# Shaping a nanobody interface against a bacterial DUF2489 protein

How do you grip a mostly helical surface where hydrophobic side chains sit among charged ones? This site on a bacterial DUF2489 domain-containing protein asks a binder to cover nonpolar patches without stranding the neighbouring carboxylates away from water or hydrogen-bond partners. All structures and binding effects here come from computation rather than measurement.

Target sequence: MKMRHKEYIEKQRKRAANVAIGMLDGSIHYLEGAIELSSLRFEVGLPEDDKDFLAFTGVASEVDHLPIGAPRQYWSQEALYRHEPEIQQSIRWAKKISLSECKSIVARFNA

Starting nanobody (VHH): EVQLVESGGGLVQPGGSLTLSCAASGFGVDLFRMAWYRQAPGKKRELVAGISATGRIKYMDSVKGRFTISRDNAKNSVYLQMNSLRAEDTAVYYCATENGALLGRRLSREEFDLWGQGTLVTVSS

In silico complex, binder last:
């Protein structure tokens, strides 16, 4: 039980680091990565108020009205086009408020 | 430890003004949606005003033009300026964060996961 739980947490921490690395180097869409880090908040064996992960929960919540990731498949091309300027503004905002937390996650969990 | 503390309530005459304050600790007010709610005796809690992390603002119809929500990131606080107060504005006013990450994993978008203790506003002659 404890060995499997510890292994699961270590796996989720590695996933979080890989997502954060991809957000920093551009291989992962920043808002998609933020949504994933928000979902990982409870999986990485940290207090619920960990400030690094809370930053991405705030980002995910702010952009929940935008077609990001899988939901894009349900939007018309015209609607996607109309929302692209707001998506780009949201990426800039999200980086402004969370880039240091992104780097912190890499530093904490990148083996 | 995340926390919201309201202040500024009191007794005021109709047509008067009050400023409510909400001080946050443990997180930045510019990171989450913040809102003011109110609850009069015997009534359901209702949204008064909200401000998103990027600054999008919403008001209930009955307070538009009279109330102003604002945010001061340096003081980590949210404010509600209430002008032209009416007897129907009498209520306990609560500061809340809308986004359900602070106290639980999967709150609905319509639920707030952190509330203050409330501050009483009484509008009476």
């Amino acid at each position: 039980m404890k060995m499997r739980h510890k292994e699961y947490i270590e796996k989720q921490r590695k996933r979080a680091a890989n997502v954060a690395i991809g957000m920093l180097d551009g291989s992962i869409h920043y808002l998609e990565g933020a949504i994933e880090l928000s979902s990982l908040r409870f999986e990485v064996g940290l207090p619920e108020d960990d400030k690094d992960f809370l930053a991405f929960t705030g980002v995910a919540s702010e952009v929940d009205h935008l077609p990001i990731g899988a939901p894009r498949q349900y939007w018309s091309q015209e609607a996607l086009y109309r929302h692209e300027p707001e998506i780009q503004q949201s990426i800039r905002w999200a980086k402004k408020i969370s880039l240091s937390e992104c780097k912190s996650i890499v530093a904490r969990f990148n083996a | 430890e995340v926390q919201l503390v309201e202040s500024g309530g009191g007794l005021v005459q109709p047509g008067g003004s009050l400023t409510l304050s909400c001080a946050a600790s443990g997180f930045g007010v510019d990171l989450f949606r913040m809102a003011w709610y109110r609850q009069a005796p015997g009534k359901k809690r209702e949204l008064v005003a909200g401000i998103s992390a990027t600054g999008r603002i919403k008001y209930m119809d009955s307070v538009k033009g009279r109330f102003t929500i604002s945010r001061d990131n340096a003081k980590n606080s949210v404010y509600l300026q209430m002008n032209s107060l009416r007897a129907e504005d009498t209520a306990v006013y609560y500061c809340a964060t809308e986004n359900g990450a602070l106290l639980g994993r999967r709150l609905s978008r319509e639920e707030f996961d952190l509330w203050g203790q409330g501050t009483l506003v009484t509008v009476s002659s």

Numbering is sequential along each chain, not by an antibody scheme. Each round modifies the template, meaning the best design so far.

## Round 1: positions 33 and 104

With R to N at position 33 and G to Y at position 104, the complex is predicted to be less stable. In the template, R33 (CDR1) only grazes target E62, and G104 (CDR3) brushes target F42. These faint contacts don't explain the loss, and the variant has no reliable pose.

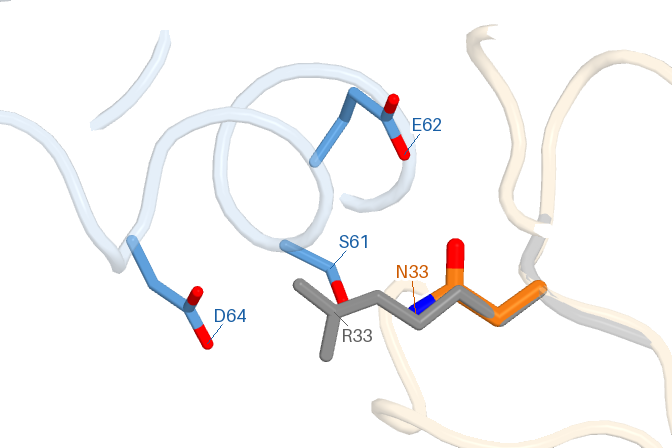
R to N at position 33, overlaid on the template's pose, with the old side chain gray, the new one orange and target S61, E62 and D64 blue. In every panel, a dashed line is a polar contact in that particular model; the text counts only contacts that most of the models share.

## Round 2: positions 56 and 109

Under R to K at position 56 and R to T at position 109, the modelled interface weakens. Binder R56 (CDR2) forms salt bridges with target E62 and E86, and binder R109 (CDR3) with target D64. The variant's placement is uncertain, but lysine's shorter reach or threonine's lack of charge could disrupt these pairings.

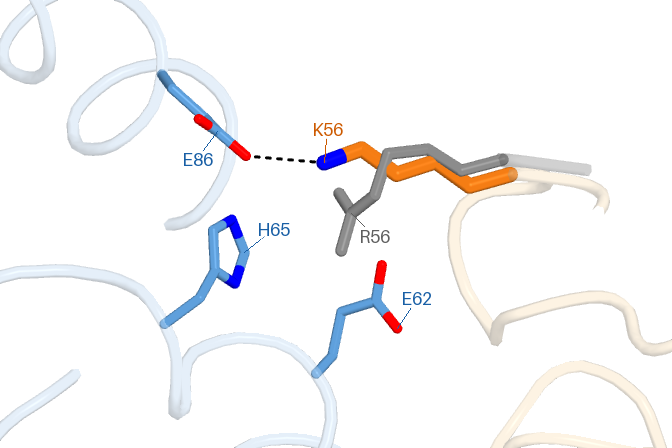
R to K at position 56, with target E62, H65 and E86.

## Round 3: positions 31 and 101

For L to I at position 31 and A to W at position 101, predicted binding deteriorates. Binder L31 (CDR1) rests against target A55 and G58, while binder A101 (CDR3) touches target T57 and hydrogen-bonds through its backbone to target R41. Branching or bulk may spoil the fit, though no dependable pose shows which.

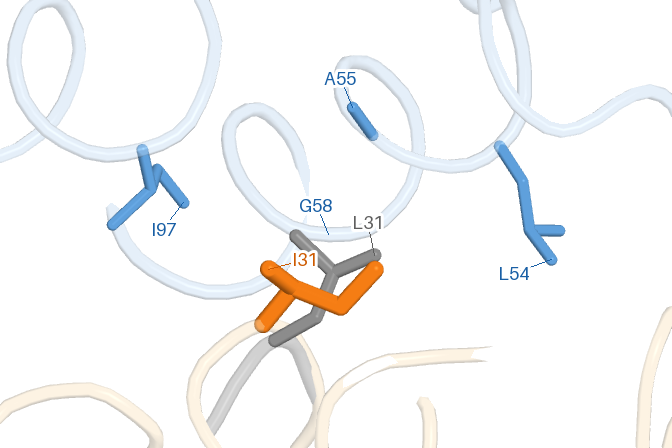
L to I at position 31, with target L54, A55, G58 and I97.

## Round 4: positions 32 and 105

Given F to T at position 32 and R to Y at position 105, expected binding diminishes. The template's F32 (CDR1) covers target L54, T57 and G58, and its R105 (CDR3) pairs with target E43. The new arrangement is unresolved, but threonine offers less nonpolar surface and tyrosine cannot replace a salt bridge.

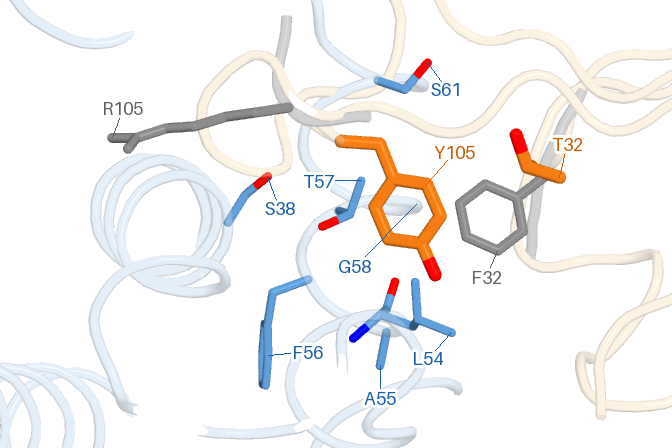
F to T at position 32 and R to Y at position 105, overlaid on the template's pose, with target S38, L54, T57 and G58.

## Round 5: positions 54 and 101

The computed outcome of T to I at position 54 and A to L at position 101 is positive for binding. In CDR2, I54 gives up threonine's side-chain hydrogen bond to target E62, keeps the backbone bond and the packing against target E62 and W93, and reaches target Q89. Binder L101 trades alanine's contacts with target R41 and T57 for target E48 and D49, while binder R33 gains a hydrogen bond to target S61.

Broader packing plausibly outweighs the lost bonds, though neither substitution can claim the credit alone. Both join the template.

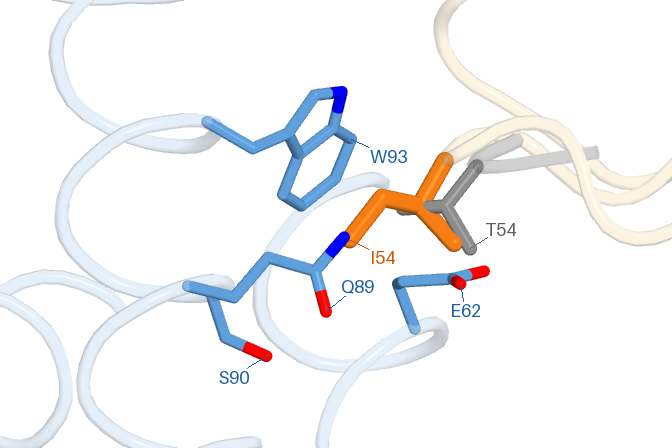
T to I at position 54, with target E62, Q89, S90 and W93.

## Round 6: positions 54 and 105

Changing I to T at position 54 and R to S at position 105 is predicted to make the binder less sticky. The template's R105 now lies against target F42 and forms a salt bridge with target E48. Losing that charge, or isoleucine's reach to target Q89, could be responsible, but the variant cannot be placed reliably.

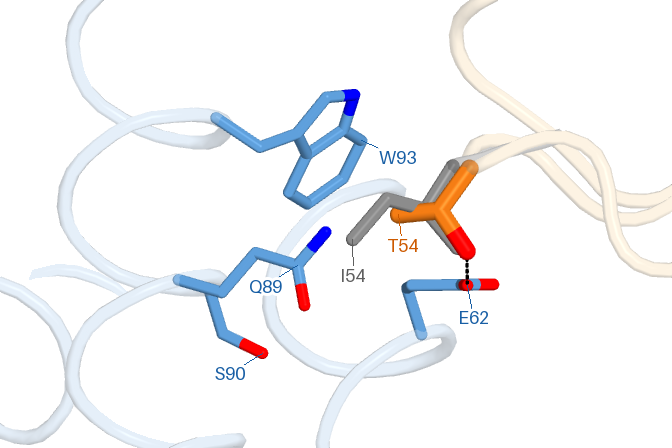
I to T at position 54, with target E62, Q89, S90 and W93.

## Round 7: positions 27 and 53

If the binder acquires F to T at position 27 and A to Y at position 53, the modelled complex is far less stable. Binder F27 (CDR1) has no consistent target contact, whereas A53 (CDR2) sits against target W93 with its backbone bonded to target E62. No clear pose emerges. Tyrosine may crowd this spot, or removing phenylalanine may unsettle CDR1.

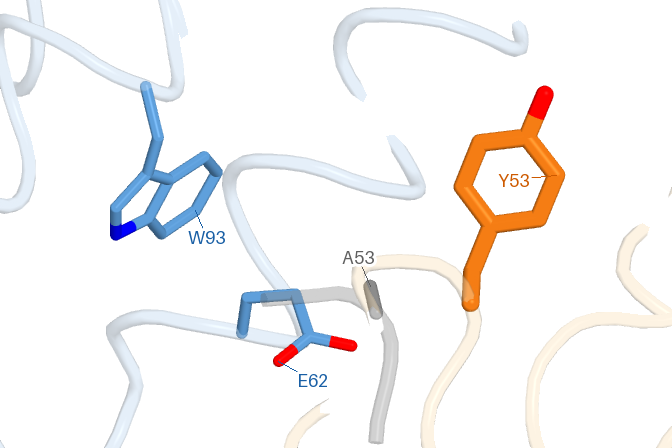
A to Y at position 53, with target E62 and W93.

## Round 8: positions 54 and 101

Under I to T at position 54 and L to I at position 101, the predicted interface becomes weaker. Binder T54 recovers its side-chain hydrogen bond to target E62 but loses target Q89. Binder I101 keeps target D49 and drops E48, and binder R56 loses its salt bridge to target E86. The restored bond apparently cannot cover these losses.

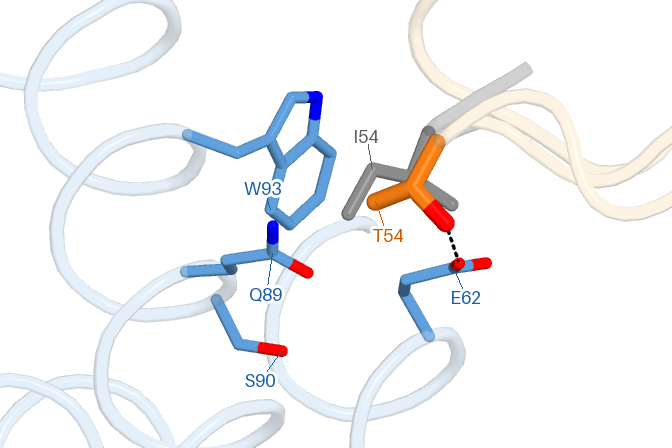
I to T at position 54, beside target E62, Q89, S90 and W93.

## Round 9: positions 33 and 98

For R to G at position 33 and E to H at position 98, computed binding deteriorates sharply. Binder R33 and E98 (CDR3) both hydrogen-bond to target S61. Glycine has no side chain to offer, and histidine changes both geometry and charge, although without a trustworthy pose either explanation is tentative.

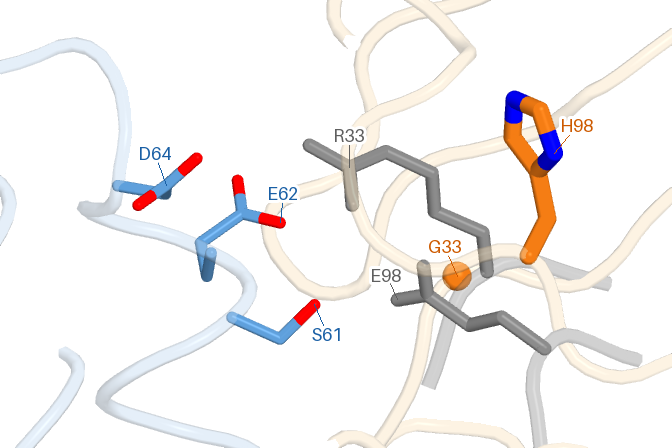
R to G at position 33 and E to H at position 98, with target S61, E62 and D64.

## Round 10: position 31

Given L to F at position 31, expected binding is greatly diminished. The template's leucine touches target A55, and the variant finds no convincing pose. The larger, rigid ring may be hard to accommodate with the loops as they stand.

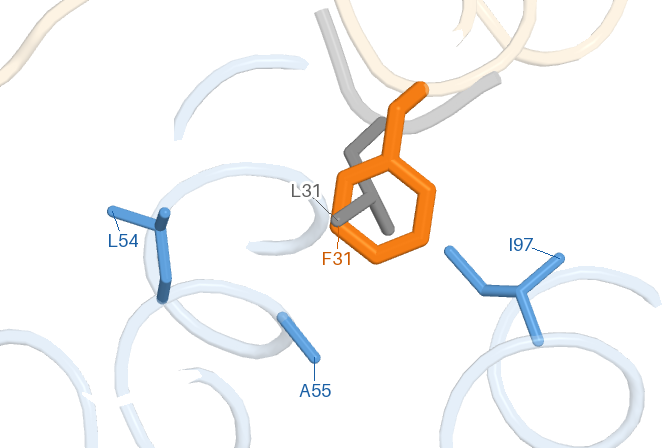
L to F at position 31, with target L54, A55 and I97.

## Round 11: position 31

The computed effect of L to P at position 31 is strongly negative for binding. Leucine's contact with target A55 is again at stake, and the new placement is uncertain. Proline restricts the backbone and removes its amide hydrogen, which could distort CDR1.

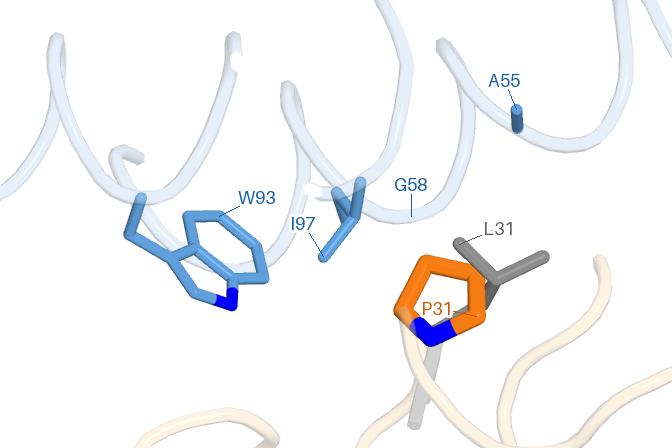
L to P at position 31, with target A55, G58, W93 and I97.

## Round 12: positions 32 and 101

Substituting F to T at position 32 and L to F at position 101 loosens the binder's predicted grip. The pose shifts: binder T32 loses phenylalanine's hold on target L54, T57 and G58, while binder F101 leaves target E48 and D49 for L54 and T57.

Binder D30 and R33 gain salt bridges to target K96 and E62 respectively, and binder I54 meets target E86. However, binder L31, R33 and R56 lose their respective links to target A55, S61 and E62. The new contacts seem not to repay the rearrangement.

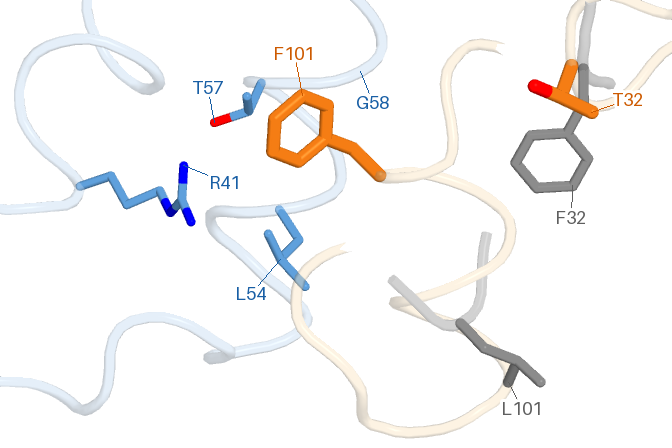
L to F at position 101 and F to T at position 32, with the old binder overlaid on the new pose beside target R41, L54, T57 and G58.

## Round 13: position 33

With R to N at position 33 alone, the complex is predicted to be far less stable. Arginine hydrogen-bonds to target S61 in the template, and the variant has no settled pose. Asparagine is polar but short and neutral, suggesting that reach or positive charge matters beside this acidic stretch.

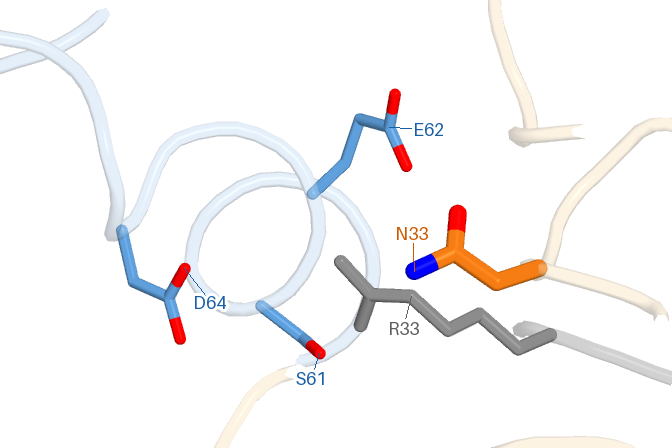
R to N at position 33, with target S61, E62 and D64.

## Round 14: position 52

Under S to Y at position 52, the modelled interface becomes much weaker. Binder S52 (CDR2) hydrogen-bonds to target E62. Tyrosine also carries a hydroxyl, but its ring probably holds it too far out, though no reliable pose confirms this.

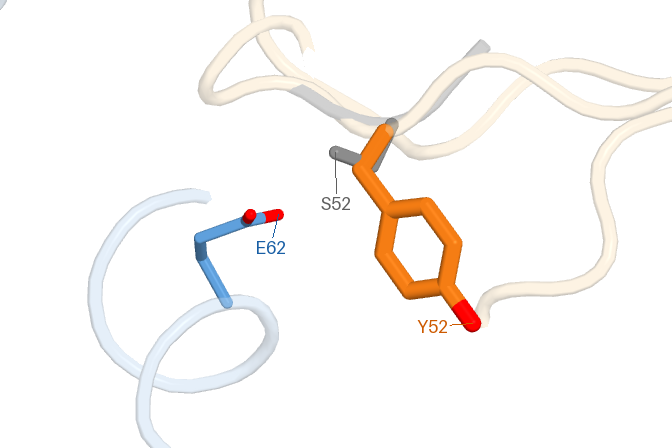
S to Y at position 52, with target E62.

## Round 15: position 100

For G to P at position 100, predicted binding improves. This CDR3 residue keeps its backbone hydrogen bond to target R41, and binder R33 loses its bond to target S61, so contacts don't explain the gain. Proline may stiffen the loop and reduce the cost of ordering it. The substitution enters the template.

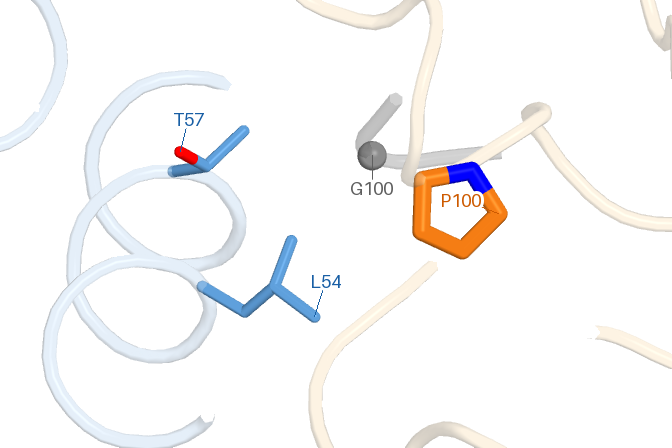
G to P at position 100, with target L54 and T57.

## Round 16: positions 30 and 31

Given D to E at position 30 and L to F at position 31, expected binding is greatly improved. In CDR1, D30 rests on target I97, whereas E30 only skims target W93 and I97. Binder F31 keeps leucine's contacts with target A55 and I97 and adds S98. Elsewhere, binder L101 gains target L54, binder P100 loses its bond to target R41, and binder R109 stops touching target D64. Binder R105 also comes close to the like-charged target R41.

Phenylalanine alone fares badly in round 10, so its fit presumably depends on binder E30, P100 or both. Both new substitutions are kept.

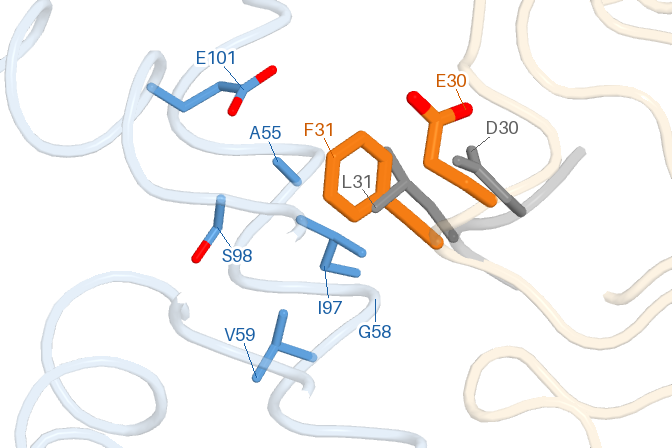
L to F at position 31 and D to E at position 30, with target A55, G58, V59, I97, S98 and E101.

## What this target wants from a binder

The best design comes from round 16. It carries E30, F31, I54, P100 and L101, has a confidently modelled interface, and is predicted to bind far better than the start.

Final sequence: EVQLVESGGGLVQPGGSLTLSCAASGFGVEFFRMAWYRQAPGKKRELVAGISAIGRIKYMDSVKGRFTISRDNAKNSVYLQMNSLRAEDTAVYYCATENPLLLGRRLSREEFDLWGQGTLVTVSS

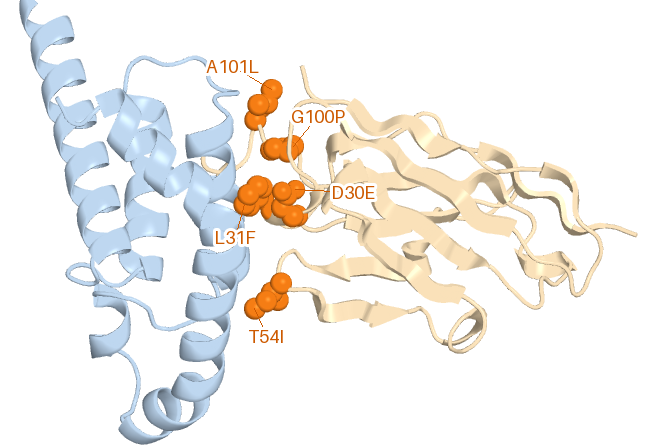
The final complex, with the target pale blue, the binder pale orange and side chains that differ from the start as orange spheres.

The predictions favor a CDR2 built around target E62, with hydrogen bonds from a small serine at binder position 52 and the backbones of 53 and 54. Binder A53 and I54 cover target W93, and binder R56 pairs with target E86.

In CDR1, they favor phenylalanine at 32 over target T57 and G58, and arginine at 33 even without a steady final contact. Phenylalanine at 31 suits the target's A55, I97 and S98 patch, but is favored only in the design that also has E30 and P100.

In CDR3, they favor proline at 100 and leucine at 101, the latter against target E48, D49 and L54. The backbones of binder L101 and L103 hold target R41, while binder R105 meets target F42 and E48.

The predictions argue against tyrosine at binder position 52, proline at 31 and asparagine at 33. With less certainty, because those substitutions come in pairs, they also discourage bulk at 53, aromatics at 101, a small residue at 32 and replacing the arginines that face the target's carboxylates.